Designing a nanobody against RuvA

The target is RuvA from Bacteroidota, a subunit of the complex that drives Holliday junction branch migration.

Target sequence: MFAYIDGKLVFKCAAYVIIEAGGVGYHINISIHTYAKLPETENCKLYVWQHIKEDAHTLYGFADEGERRVFLHLISVSGIGPGTGRMILSSITPDEIQVAIVKGDVPLIQKIKGIGPKTAQRMILELQDKLKKEGIETLSSLPQYNTIKNEALSALVMLGFAKNVAEKALDNVYKRETGDLSVEQLIKFALKSL

Starting nanobody sequence: QVQLQESGGGLVQPGGSLRLSCAASGSISDFNFTGWYRQPPGKQREWVATIFSIGSTLYADSVKGRFAISRDNAKNTVYLQMNDLKPEDTAVYYCNAYDGDDESWGQGTQVTVSS

A model of the two together, with the target as the first chain:
């Protein structure tokens, strides 16, 4: 099956793109999150998922493998098809939907157009434990955590550390430490390992 | 079809600030997202910022830390605060909204950043 399509971006809108590769134009359905990350250049690589039905082949596209993984989790839930999965990722970011599921936040999930209370509860029931097991990276995406982590990252970069090194150090601190961490505590703990 | 009307554009010096407004004829809480795009002279329209129905935001890398999108649901208005403006920010800025079926676009407001 196709893992990605890499070619010339010949058409884009919020709902889909057309990527030309090897003389073939691929129609690829996307979310607004993917659309926002499309390059300005004519070359484009999207990670894809191919939905094969008896009478149709449909491509869904993603900016990275993480977004595709979240999409696949969402559509694994009873009552959530690929169209609904794409709509969810056009109403909330991949990180935020994962946090909402882990936290069991039914009211937030219900705010998504087309998602009722029963579907929101099924999302939590079927996905919560899976996301918790994957969740070191997902739990670190909590809104408050993201704000605090970003401030600490900016401070470490200002101190002269490479962004990727500083970000890895901060992620490791969250793996080791429990409880709520302040920006100052994050910087302090990260510096011990740099 | 919802009507969107931008305002607040103008001429500003580099390093200056502007605040754009986008007034909607209907409830902005009914959209999956609303946001801003811009079209620089001679270039294709490019995405700038999005505010999702649930209130979270997303920005293009070129404007992160300088621009802030917000909304006032009671006034059905979306805002774009633009700080530390640069000549490359010169463009027609368009408001956009998506309701799950259709995109709606405003007519645009000109922002010019020049010394």

The site is a surface of helices and loops that includes target residues I32, M87, S91 and K113. Residues are numbered sequentially along each chain, not by an antibody scheme. All structures and outcomes here are computed, with each design judged at its modelled interface, and none is measured. Each round mutates the template, the best design so far, and is compared with it.

Round 1. Mutating F to N at position 33 (CDR1) and I to Y at position 54 (CDR2) weakens predicted binding. In the template, F33 lies against target I32 and S90, and I54 against target I92 and L108. The variant cannot be placed reliably, and either mutation could be responsible. The starting design remains the template.

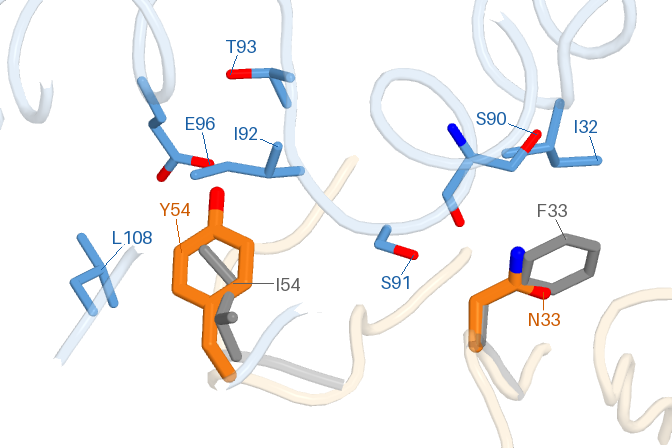
F33N and I54Y, laid onto the earlier pose near target I32, S90, I92 and L108, with old side chains gray, new ones orange and target residues blue. Throughout, dashed lines are the polar contacts of just the one model drawn; only those that persist from model to model count as bonds in the text.

Round 2. F to Q at position 52 (CDR2) gives a predicted gain and is carried forward. The phenylalanine covers target I32 and S90 through T93. Glutamine keeps contact with I32, S91 and I92 and hydrogen-bonds to the target backbone at L89 and S90. The pose shifts, bringing binder L58 against target I32 and A36, so a slimmer side chain may let the nanobody settle better.

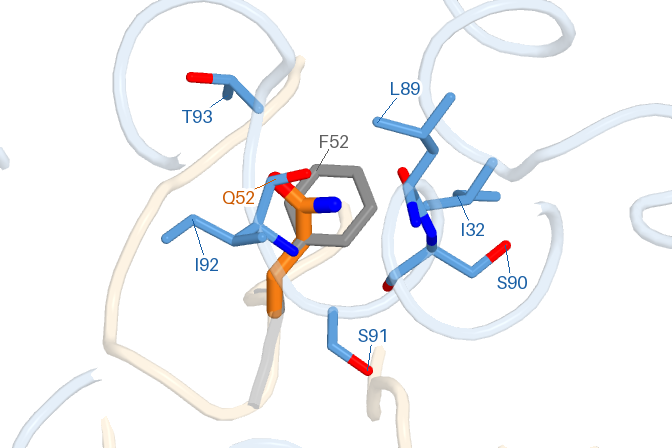
F52Q beside target I32 and L89 through T93, with the old binder laid onto the new pose.

Round 3. N to H at position 32 (CDR1) ranks better and joins the template. Both residues hydrogen-bond to target S91. Histidine gives up contact with target S90 and a bond to the M87 backbone, but rests against M87 and K113, whose long side chains plausibly suit a flat ring. Binder I54 also gains a backbone hydrogen bond with target S91.

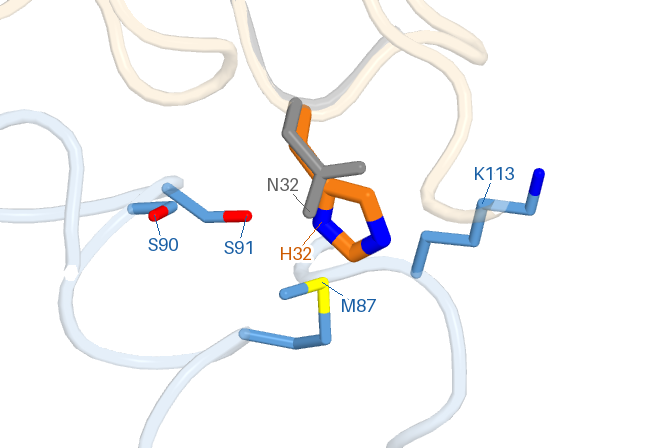
N32H among target M87, S90, S91 and K113.

Round 4. L to K at position 58 (CDR2), with G to S at position 100 (CDR3), brings a large predicted loss. L58 sits against target I32, H33 and A36, while G100 only grazes target M87. No dependable pose emerges. A charge on that largely nonpolar patch is a plausible cause, but the mutations are not separated, and both are dropped.

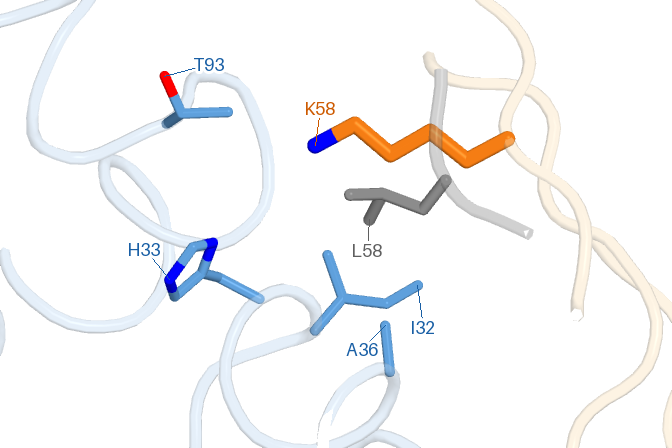
L58K near target I32, H33 and A36.

Round 5. With T to F at position 50 and Y to K at position 59, both in CDR2, predicted binding is stronger, and both are kept. T50 touches target I32, whereas the larger phenylalanine also reaches Y35, a natural partner for an aromatic ring. K59 has no steady contact where tyrosine met target M158. The pose shifts, and binder R19 no longer sits near the like charge of target K188. Neither mutation can be credited alone.

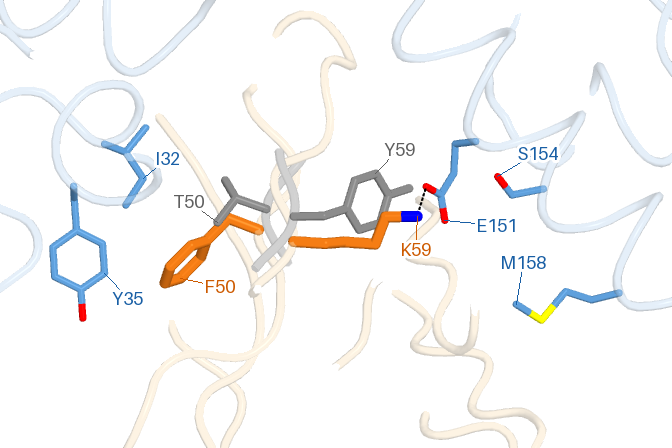
T50F and Y59K with target I32, Y35 and M158.

Round 6. S to Y at position 53 (CDR2) is predicted to be very damaging and is discarded. Serine just brushes target S91. Tyrosine contacts target S91, K111 and I112 and hydrogen-bonds to the K111 backbone, but binder I54 loses K111 and I112. The ring seems to gain its contacts by displacing its neighbor.

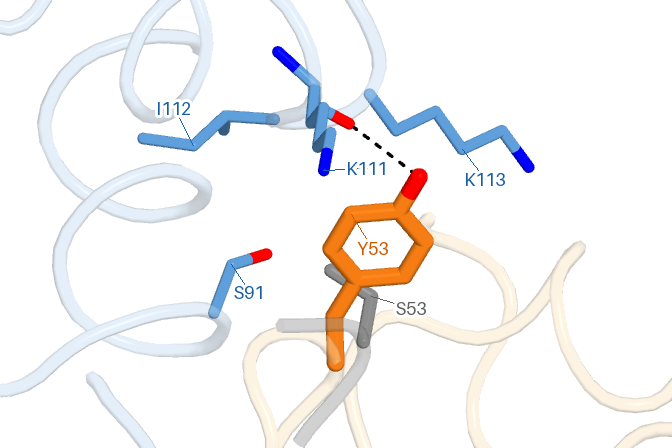
S53Y beside target S91, K111 and I112.

Round 7. F to N at position 33, with D to Y at position 99 (CDR3), ranks far worse. Of the phenylalanine's target partners, A14, I32 and S90, asparagine retains only I32. Position 99 loses its backbone hydrogen bond to target K113, and binder Y98 leaves target M87. A new salt bridge from binder D101 to target R86 apparently cannot compensate, and the template stands.

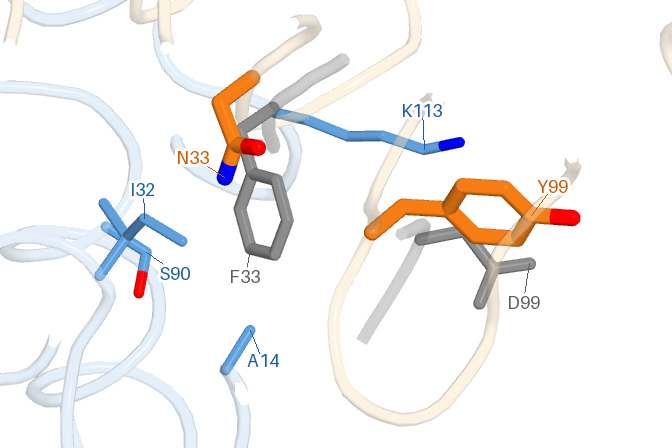
F33N and D99Y near target A14, I32, S90 and K113.

Round 8. I to Q at position 54, with Y to L at position 98 (CDR3), makes predicted binding much weaker. I54 nestles among target I92, L108, K111 and I112, a largely nonpolar group, while Y98 hydrogen-bonds to target R86 and rests on M87. The variant adopts a different pose in which both new residues hardly reach the target. Neither is kept.

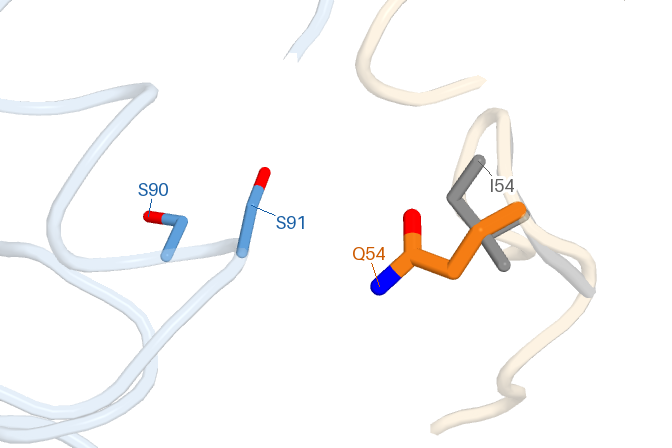
I54Q near target S90 and S91, with the old binder laid onto the new pose.

Round 9. F to Y at position 50 gives a predicted loss, so phenylalanine stays. Both rings lie against target I32 and Y35, and the contacts do not explain the difference. The added hydroxyl may be costly to bury without a partner.

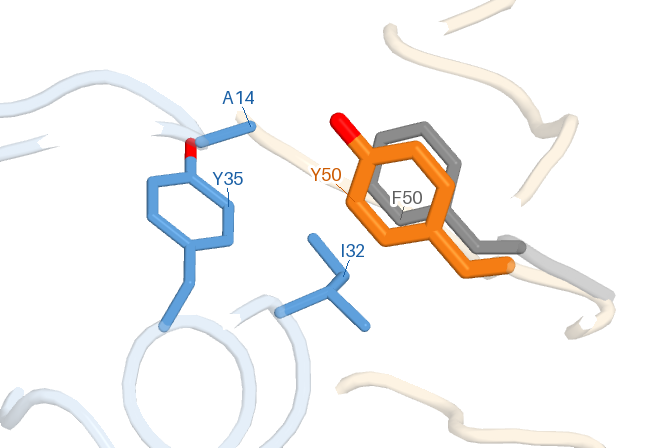
F50Y beside target A14, I32 and Y35.

Round 10. K to Y at position 59, with Y to L at position 98, ranks far worse and is rejected. Neither residue at 59 holds a steady contact, and L98 loses target R86 and M87. As the pose shifts, binder F33 leaves target A14, while binder D99 and D101 form salt bridges with target K113 and R86.

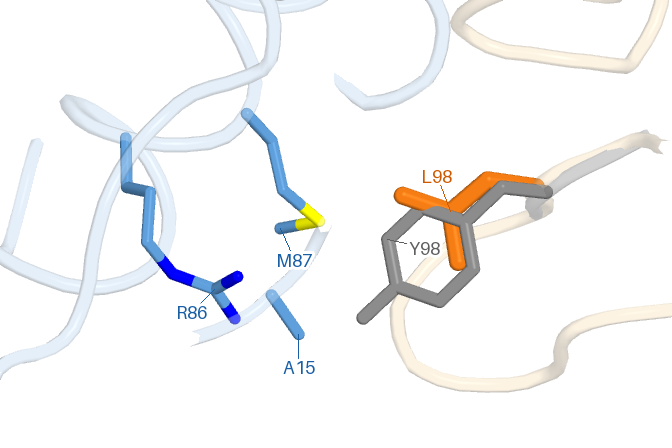
Y98L near target A15, R86 and M87.

Round 11. G to I at position 55 (CDR2) causes a large predicted loss and is set aside. Glycine has no steady target contact here, yet the variant has no reliable pose. The loop may need glycine's backbone freedom, or may lack room for a branched side chain.

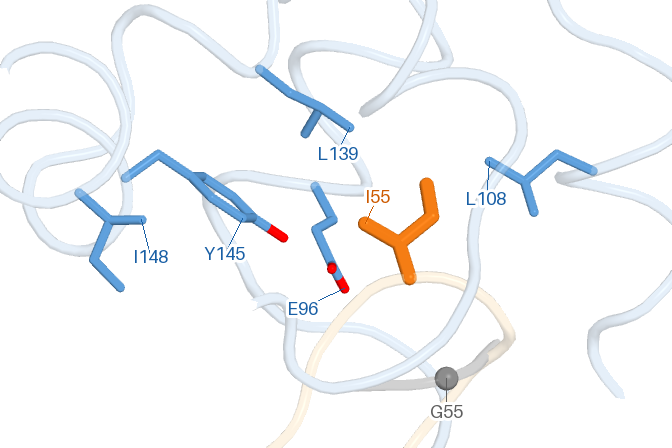
G55I with target E96, L108, L139, Y145 and I148.

Round 12. Y to L at position 98, on its own, is predicted to be highly damaging, and tyrosine stays. Leucine loses the hydrogen bond to target R86 and the contact with M87, presumably for want of tyrosine's reach and hydroxyl. Binder D99 loses its backbone bond to target K113, and the salt bridges of round 10 reappear without making up the loss. This mutation could by itself account for rounds 8 and 10.

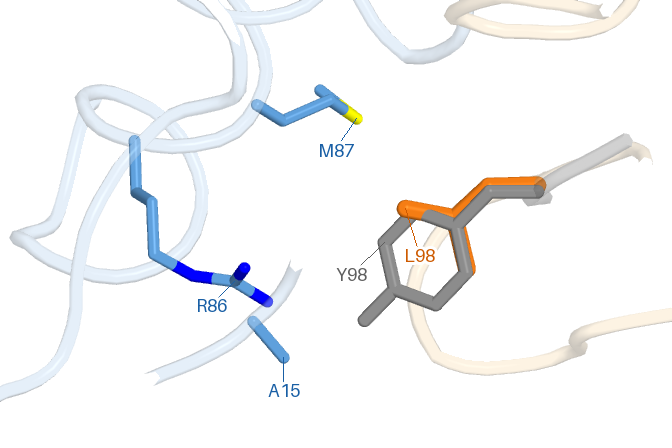
Y98L alone, beside target A15, R86 and M87.

Round 13. H to N at position 32, with F to Y at position 50, leaves predicted binding far weaker. Asparagine still bonds to target S91 but trades M87 and K113 for S90, and binder Y98 loses its bond to target R86. Y50 keeps target I32 and Y35. The result agrees with rounds 3 and 9, and the template is unchanged.

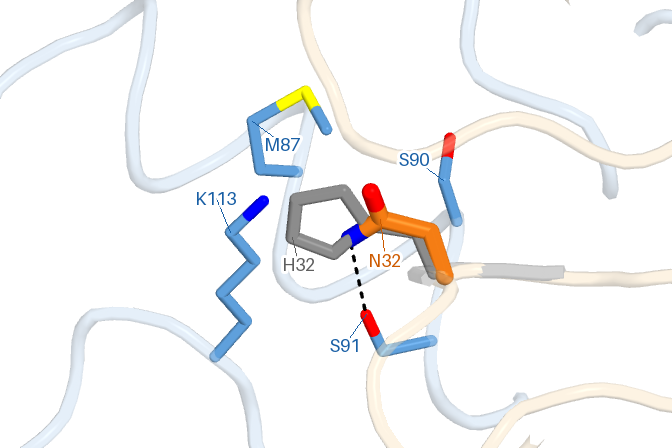
H32N among target M87, S90, S91 and K113.

Round 14. S to L at position 56 (CDR2) ranks far worse and is not retained. Serine hydrogen-bonds to target E96, and with leucine no trustworthy pose is found. A bulkier, nonpolar side chain cannot make that bond and probably sits poorly beside the carboxylate.

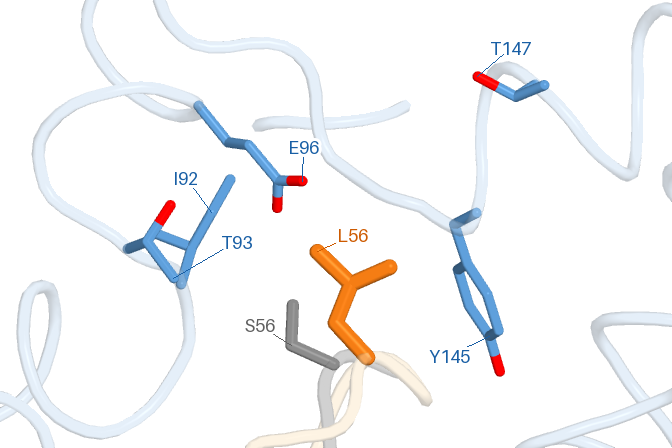
S56L near target I92, T93 and E96.

Round 15. Q to L at position 52, with I to T at position 54, is predicted to be advantageous, and both enter the template. Leucine keeps target I32, S91 and I92 but forgoes glutamine's hydrogen bonds. Threonine loses target I112, keeps I92, L108 and K111, and adds a second hydrogen bond to the S91 backbone. Binder S53 now bonds to the target K111 backbone. The gain belongs to the pair.

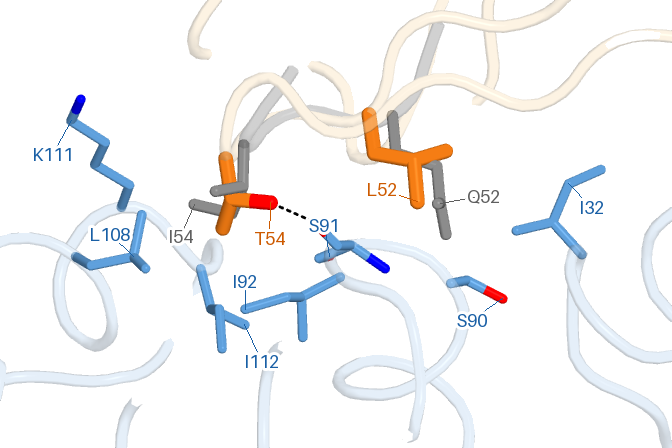
Q52L and I54T among target I32, S91, I92, L108 and K111.

Round 16. G to V at position 55, with T to A at position 57 (CDR2), weakens predicted binding, and both are dropped. In this template G55 shares a backbone hydrogen bond with target G179. Valine preserves it and adds contact with target T178, while alanine, like threonine, touches target G179 and D180. These local contacts do not explain the loss, though binder Y98 slips off target M87.

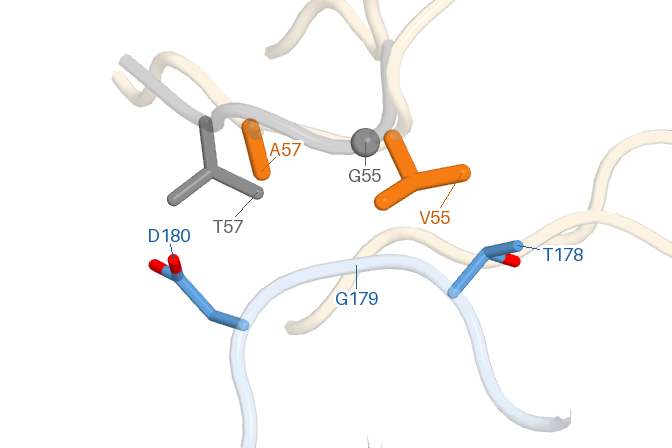
G55V and T57A beside target T178, G179 and D180.

Round 17. L to F at position 52, with G to A at position 55, produces a large predicted loss, so the template holds. Position 52 loses target I92, and position 55 its bond with target G179. The pose shifts, pulling binder H32 from target S91 and K113. Either added bulk could be the cause, in line with rounds 2 and 11.

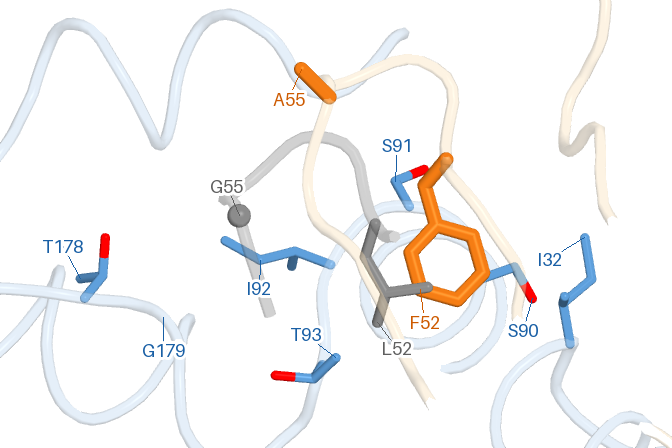
L52F and G55A near target I32, S91, I92 and G179.

Round 18. T to L at position 54 ranks worse, and threonine is retained. Leucine reaches target I112 but lacks the hydroxyl for a second bond to the S91 backbone. The pose shifts, and the bonds from binder S53 to target K111 and binder D30 to target K113 disappear. This polar network seems worth more than the extra nonpolar contact.

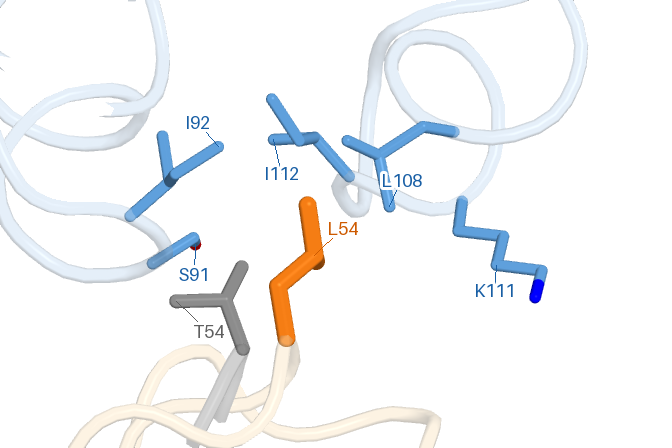
T54L among target S91, I92, L108, K111 and I112.

The best design is the template from round 15, which carries N32H, T50F, F52L, I54T and Y59K. It ranks far better than the start, and its interface is predicted with confidence.

Final sequence: QVQLQESGGGLVQPGGSLRLSCAASGSISDFHFTGWYRQPPGKQREWVAFILSTGSTLKADSVKGRFAISRDNAKNTVYLQMNDLKPEDTAVYYCNAYDGDDESWGQGTQVTVSS

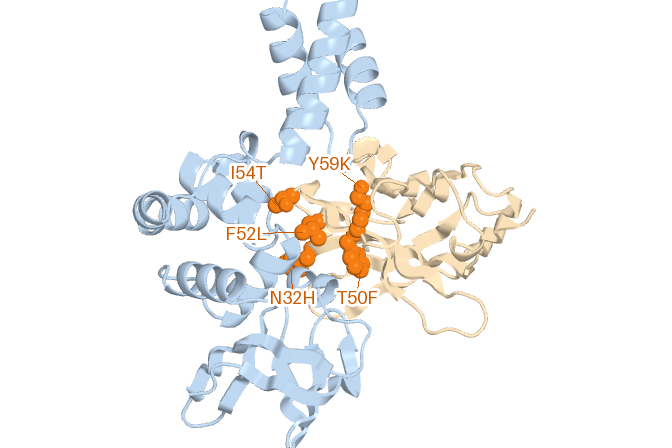
The final complex, with the target pale blue, the binder pale orange and side chains that differ from the start as orange spheres.

The predictions favor a binder that covers target I32 and Y35 with nonpolar side chains: phenylalanines at 33 and 50 and leucines at 52 and 58, with framework Y37 and W47 alongside. Around target M87, they favor rings, namely histidine at 32, which also bonds to S91, and tyrosine at 98. CDR2 does best with small residues: S53 and T54 bonding to the target backbone at K111 and S91, G55 against G179, and S56 bonding to E96. In the final model, binder K59 also pairs with target D180, and the backbones of binder D30 and D99 bond to target K113.

The predictions argue against added bulk at 52 through 56, a hydroxyl on the ring at 50, and leucine at 98. Polar replacements at 33 and 58 also look unfavorable, though they appear only alongside other mutations. Against this target, a new contact seems to help only when the surrounding ones largely survive.